# Mutating a minibinder against archaeal Rpo5

The starting design, an 89-residue minibinder, sat with its second and third helices against Rpo5, a subunit of archaeal DNA-directed RNA polymerase.

Target: MKKIDPTHHELVPEHVVLEEEEVEDLLQIYNITRDKLPLIKAADPVVKAIGARPGQVVKIIRRGSPAGEAVTYRLIIK

Starting binder: SELSEADTARLAGMSAREMTRGVLIVLREEIIKNGEEELTLADYSFLFNRSMEEYARLDAQGFSKEEIARRVHAFARDLINQIRAARHQ

Structure prediction before any mutation:
């Protein structure tokens, strides 16, 4: 039986957990606190598949559109 | 605009990562002060990564830390201009 890995589904964008140091750099440059980031649930299938935990930040990379690459960041919450 | 003498001296005393972060903080302050179009968090992530690469290139060429700060600032400002040009066609 063929399993569908949510991280490799054609319509699922790439999710990358940021190192804590990288998160702090971006928050300091942009002068925001972590709670100002858009949110994503720890229960999200992709978040679970990559082993990410609440409190971490994921970089979401969407490719393959006519507009090119789109990047967003989300804070993982319960 | 160009990096002030005070900022140059302060940034020159930092590690590569700290200096790069500091340059981008200065640039964001300039953008706000000048009323320029805002950049996104993704833009700053891109600028940070490219600026770290430029720091390494300049360091390998033997530039002083003060000159690296000035050149990384100019490099990042030029990238901001390129980002905006691409968005506005």
């Amino acid at each position: 039986m063929k399993k569908i890995d949510p991280t490799h589904h054609e319509l699922v964008p790439e999710h990358v957990v940021l190192e804590e140091e990288e998160v702090e750099d971006l928050l300091q440059i942009y002068n925001i606190t972590r709670d100002k980031l858009p949110l994503i649930k720890a229960a999200d299938p992709v978040v679970k598949a990559i082993g990410a935990r609440p409190g971490q930040v994921v970089k979401i990379i969407r490719r393959g559109s006519p507009a090119g690459e789109a990047v967003t960041y989300r804070l993982i919450i319960k | 605009s160009e990096l002030s003498e005070a900022d140059t001296a302060r940034l020159a005393g930092m590690s590569a990562r700290e200096m790069t972060r500091g340059v981008l903080i200065v640039l964001r302050e300039e953008i706000i002060k000048n009323g320029e179009e805002e950049l996104t968090l993704a833009d700053y992530s891109f600028l940070f990564n490219r600026s770290m690469e430029e720091y390494a290139r300049l360091d390998a060429q033997g530039f002083s830390k003060e000159e690296i700060a000035r050149r990384v600032h100019a490099f990042a400002r030029d990238l901001i201009n390129q980002i905006r040009a691409a968005r506005h066609q």

On binder helix 2, Arg17 formed salt bridges with the target's Glu21 and Asp25, and Arg21 with Asp25. Binder Leu24 and Ile25 lay against target Ile29, while Arg28 hydrogen-bonded to the backbone of target Tyr30. From helix 3, Leu41, Ala42, Tyr44, Ser45 and Phe48 covered the target's Asp25, Leu26, Ile29, Tyr30, Val71 and Tyr73.

All structures and binding effects here were computed from a model's assessment of the interface, and none was measured. Each round mutated the working design, meaning the best binder up to that point.

## Round 1: Glu67Gln

Predicted affinity was essentially unchanged, and the starting design stayed. The mutation removed a charge from helix 4, where neither side chain steadily touched the target.

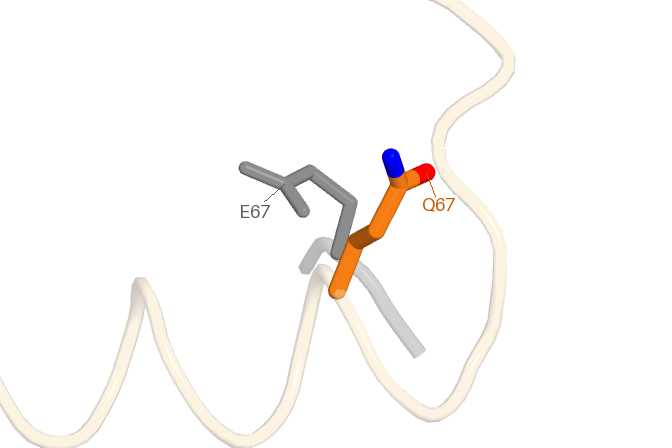
Glu67Gln, with the old side chain gray and the new one orange; target residues, blue in these close-ups, are too distant to appear. Dashes in these pictures mark polar contacts in a single prediction; the text follows the consensus of the predictions, so the two can differ.

## Round 2: Ala42Ser/Tyr44His

This pair brought a large predicted loss and was dropped. Ala42 had rested on target Val71, and Tyr44 on target Ile29 and Tyr30. The variant could not be placed reliably. Both replacements may be too polar for this greasy surface, but their effects cannot be separated.

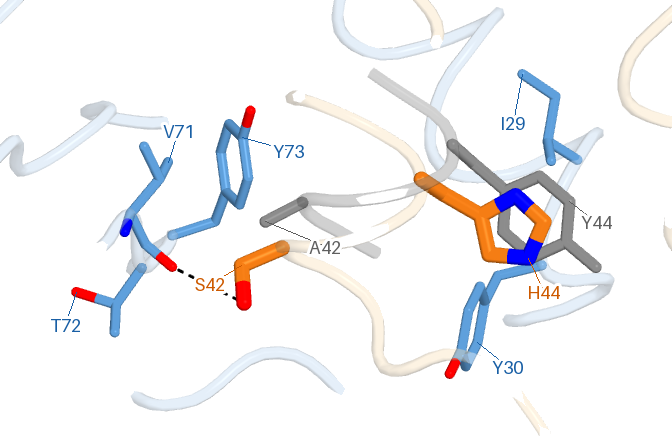
Tyr44His/Ala42Ser with target Ile29, Tyr30, Val71 and Tyr73.

## Round 3: Ser45Glu

Predicted affinity was higher, so this became the working design. Serine had touched target Leu26 and hydrogen-bonded to target Tyr73. Glutamate kept both interactions and reached far enough to form a salt bridge with target Lys59. That new pairing probably outweighed the cost of approaching the target's negatively charged Glu22.

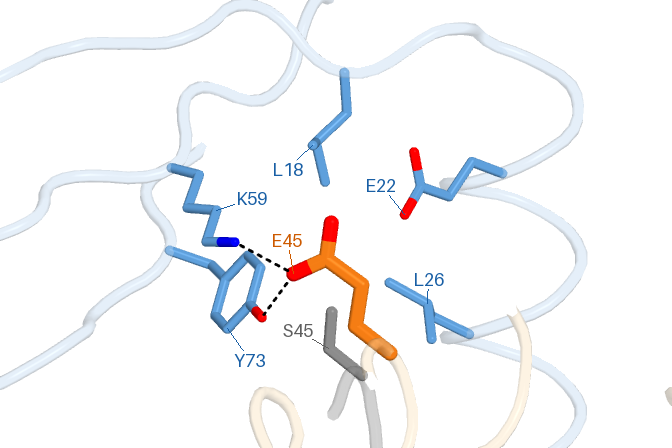
Ser45Glu with target Glu22, Leu26, Lys59 and Tyr73.

## Round 4: Leu24Phe/Tyr44Met

By the model, this variant was much less likely to bind, and it was discarded. Both new side chains kept their target partners: Ile29 for Phe24, and Ile29 and Tyr30 for Met44. Nearby, however, binder Arg21 and Ile25 lost some packing while Arg28 and Thr40 gained contacts. The altered shapes may have shifted the fit along the target helix.

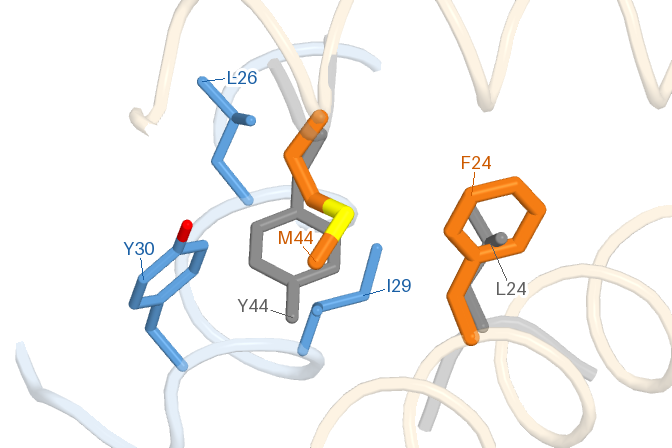
Tyr44Met/Leu24Phe with target Leu26, Ile29 and Tyr30.

## Round 5: Thr20Val/Arg70Gln

The prediction barely moved, and neither mutation was kept. These positions, on helices 2 and 4, had no lasting target contact before or after.

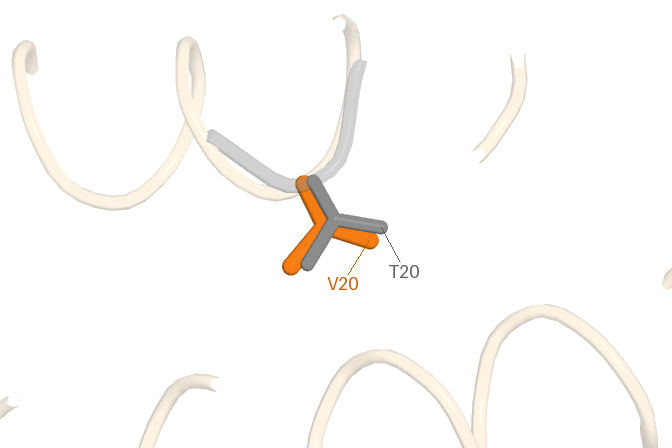
Thr20Val, with no target residue near enough to draw.

## Round 6: Glu53Lys/His73Tyr

There was no real predicted gain or loss, so the working design stood. Both sites, on binder helices 3 and 4, lay outside the interface. A backbone hydrogen bond from binder Leu39 to target Tyr30 disappeared, apparently at little cost.

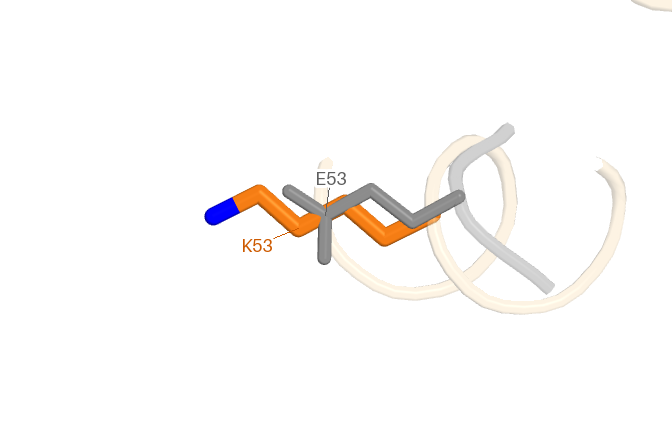
Glu53Lys, with no target residue in range.

## Round 7: Tyr44Arg

Predicted affinity was far lower, and tyrosine stayed. Its ring had packed against target Ile29 and Tyr30, whereas the arginine variant had no dependable binding pose. This single mutation suggests that a flexible, charged side chain is a poor substitute for a broad aromatic face here.

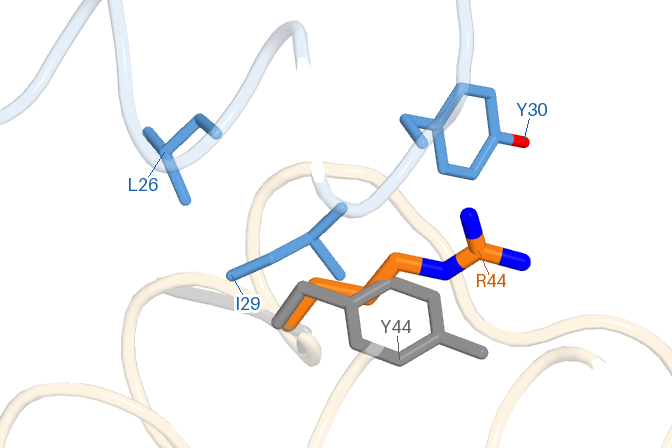
Tyr44Arg laid onto the earlier pose, with target Leu26, Ile29 and Tyr30.

## Round 8: Arg28Lys/Phe48Val

The result was a large predicted loss, and the pair was rejected. Lys28 touched target Ile29 and Tyr30 but lacked arginine's hydrogen bond to the Tyr30 backbone. Phe48 had leaned on target Asp25, which the smaller valine only grazed, and binder Glu45 lost contact with target Glu22. The missing bond, the reduced bulk or both could have been responsible.

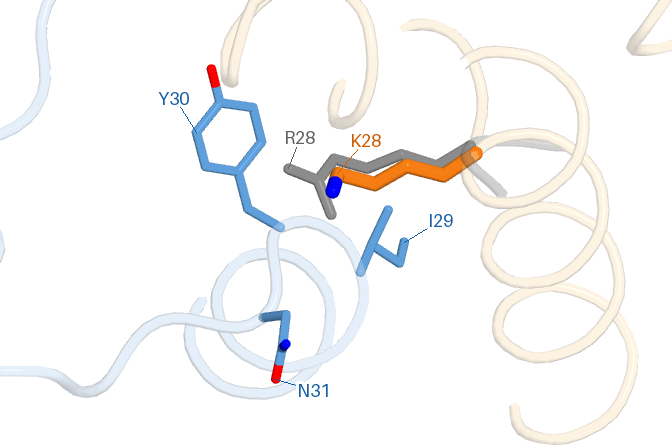
Arg28Lys with target Ile29, Tyr30 and Asn31.

## Round 9: Leu24Met/Glu45Lys

The model rated this pair much less likely to bind, so it was set aside. Met24 met target Ile29 as leucine had. Lys45 formed a salt bridge with target Glu22 but gave up the bridge to Lys59 and the hydrogen bond to Tyr73. Binder Leu41 and Ala42 also lost their packing against that tyrosine. The charge reversal looked the likelier cause, though it was not isolated.

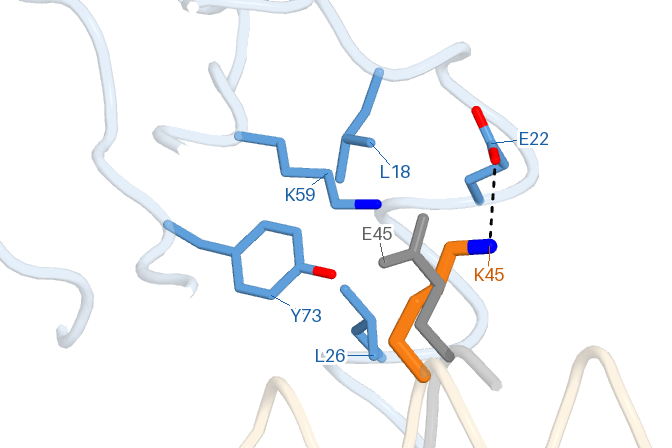
Glu45Lys with target Glu22, Leu26, Lys59 and Tyr73.

## Round 10: Leu39Met/Glu45Arg

Predicted affinity was much lower, and neither mutation survived. In the loop, Met39 merely brushed target Tyr30, without Leu39's backbone hydrogen bond. Arg45 reached target Leu18 and paired with Glu22, but lost the hydrogen bond to Tyr73 and put positive charge beside Lys59. As with lysine, pairing with Glu22 seemed a poor trade.

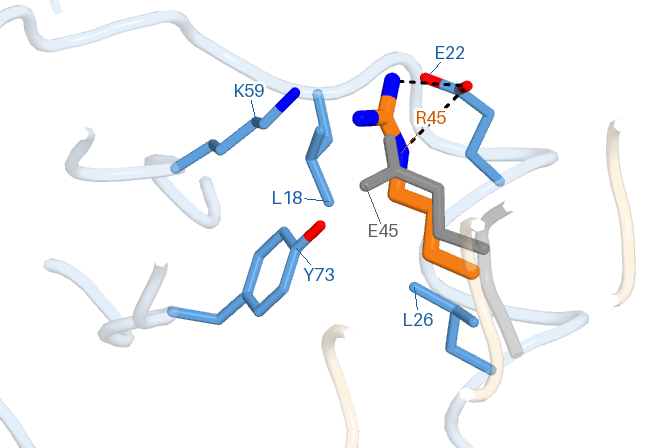
Glu45Arg with target Leu18, Glu22, Lys59 and Tyr73.

## Round 11: Arg21Glu/Thr40Ile

A large predicted loss ruled this pair out. Arg21 had bridged to target Asp25, hydrogen-bonded to Gln28 and packed against Ile29, while the binder's loop residue Thr40 only skimmed target Tyr30. No trustworthy pose emerged for the variant. Glutamate would plausibly be repelled by Asp25, although Ile40 may also have contributed.

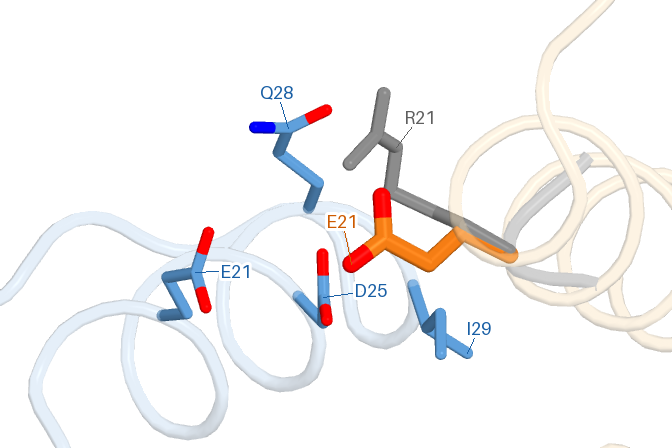
Arg21Glu laid onto the earlier pose, with target Glu21, Asp25, Gln28 and Ile29.

## Round 12: Phe48Ile

Predicted affinity held about level, and phenylalanine was retained. Isoleucine still packed against target Asp25, with minor contact changes nearby. An aromatic ring therefore seemed unnecessary, provided the side chain was big enough to reach.

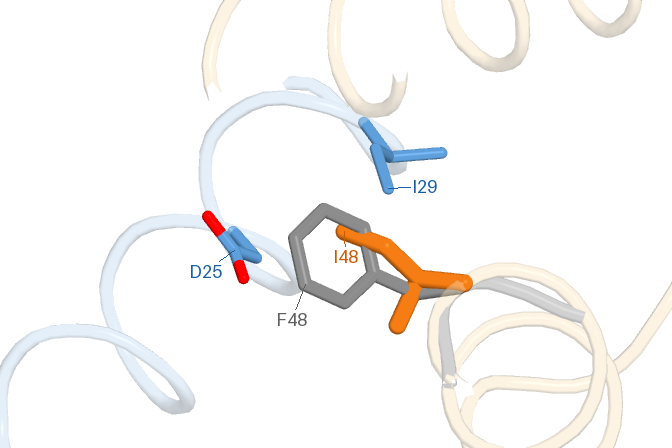
Phe48Ile with target Asp25 and Ile29.

## Round 13: Arg21Tyr/Thr40Leu

This variant was far less likely to bind, by the model, and was dropped. Its position on the target was uncertain. Tyrosine cannot reproduce arginine's salt bridge to target Asp25, so lost positive charge could explain both results at binder position 21. Both variants, however, also put a hydrophobic residue in place of Thr40.

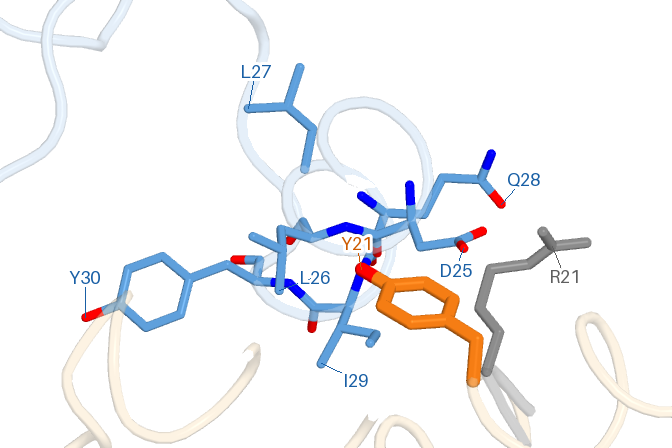
Arg21Tyr laid onto the earlier pose, with target Asp25, Gln28, Ile29 and Tyr30.

## Round 14: Ala9Glu

The model saw no meaningful change, so alanine stayed. This helix 1 site made no steady target contact with or without the added charge.

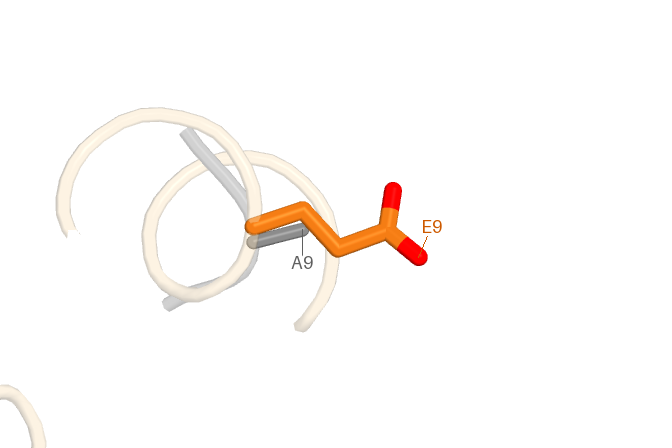
Ala9Glu, with no target residue close enough to show.

## Round 15: Glu2Lys

Predicted affinity was about the same, and the mutation was not adopted. The charge reversal fell near the binder's N-terminus, clear of the interface.

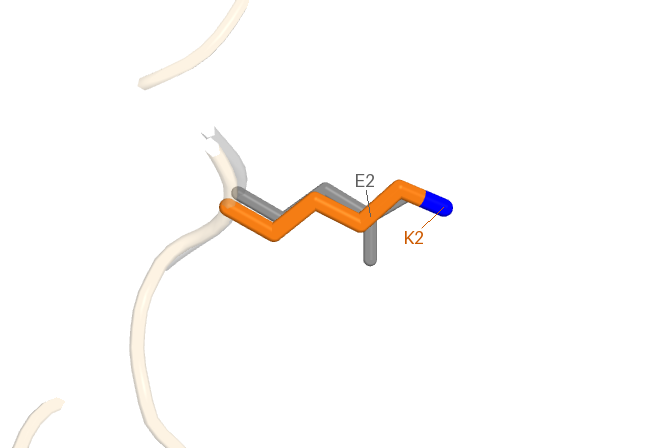
Glu2Lys, with no target residue nearby.

## Round 16: Ile25Tyr/Glu45Lys

The pair gave a steep predicted loss and was discarded. Ile25 had fitted against target Gln28 and Ile29, and Glu45 had linked target Lys59 and Tyr73. The model could not settle on a pose. Tyrosine may have crowded the helix contact, but Lys45 had already accompanied a large loss in round 9.

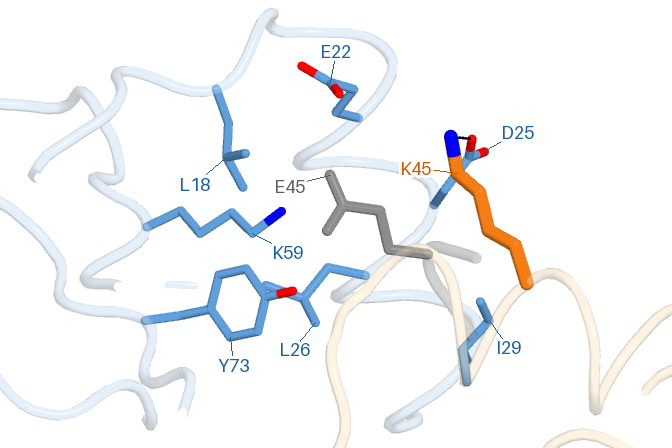
Glu45Lys with target Glu22, Leu26, Lys59 and Tyr73.

## Round 17: Met52Arg/Arg77Leu

This was a predicted gain, and both mutations joined Glu45 in the working design. Neither position, on helices 3 and 4, steadily touched the target before or after. Binder Phe48 did pick up packing against target Ile29, hinting at an indirect adjustment, but the contacts do not really explain the gain or credit either mutation.

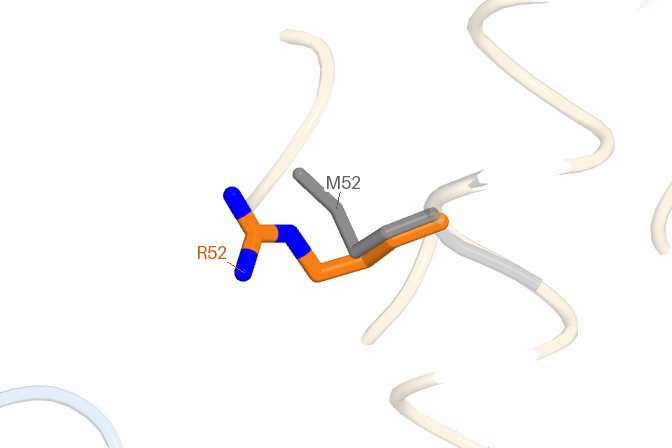
Met52Arg, with no target residue within drawing distance.

## Round 18: Leu39Met

Predicted affinity hardly changed, so leucine remained. In this working design, either side chain only grazed target Tyr30. That tolerance points to Glu45Arg as the main cause of the predicted loss in round 10, although the background differed.

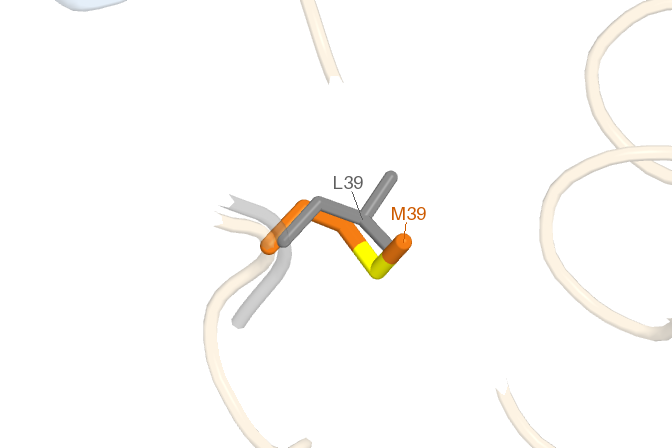
Leu39Met, with no target residue near enough to appear.

## What the predictions favor against Rpo5

The best design carried Ser45Glu/Met52Arg/Arg77Leu. It had a confidently modelled interface and much higher predicted affinity than the start.

Final binder: SELSEADTARLAGMSAREMTRGVLIVLREEIIKNGEEELTLADYEFLFNRSREEYARLDAQGFSKEEIARRVHAFALDLINQIRAARHQ

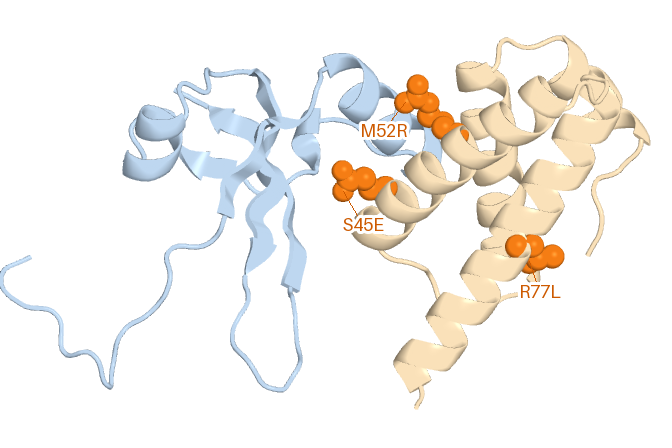
The final complex, with the target pale blue, the binder pale orange and the mutated side chains as orange spheres.

The predictions favor a binder that surrounds the target's Leu26, Ile29 and Tyr30 with nonpolar surface. Binder Leu24, Ile25, Leu41 and Tyr44 supplied it, with Ala42 against target Val71 and Tyr73. Tyr44 had the most direct support, since arginine alone there brought a large predicted loss. Position 48 accepted either phenylalanine or isoleucine.

Around that patch, the favored design had arginines at 17 and 21 facing target Glu21 and Asp25, and another at 28 bonding to the target backbone. Arg17 was never varied, and the other two changed only alongside second mutations. Position 45 favored glutamate, which engaged target Lys59 and Tyr73 together.

The model argues against positive charge at binder positions 44 and 45, even with target Glu22 available to the latter. More tentatively, it disfavors removing the arginines at 21 and 28 or adding aromatic bulk at 24 and 25. Mutations outside the interface were mostly neutral, apart from the Met52Arg/Arg77Leu pair, whose predicted benefit remained unexplained.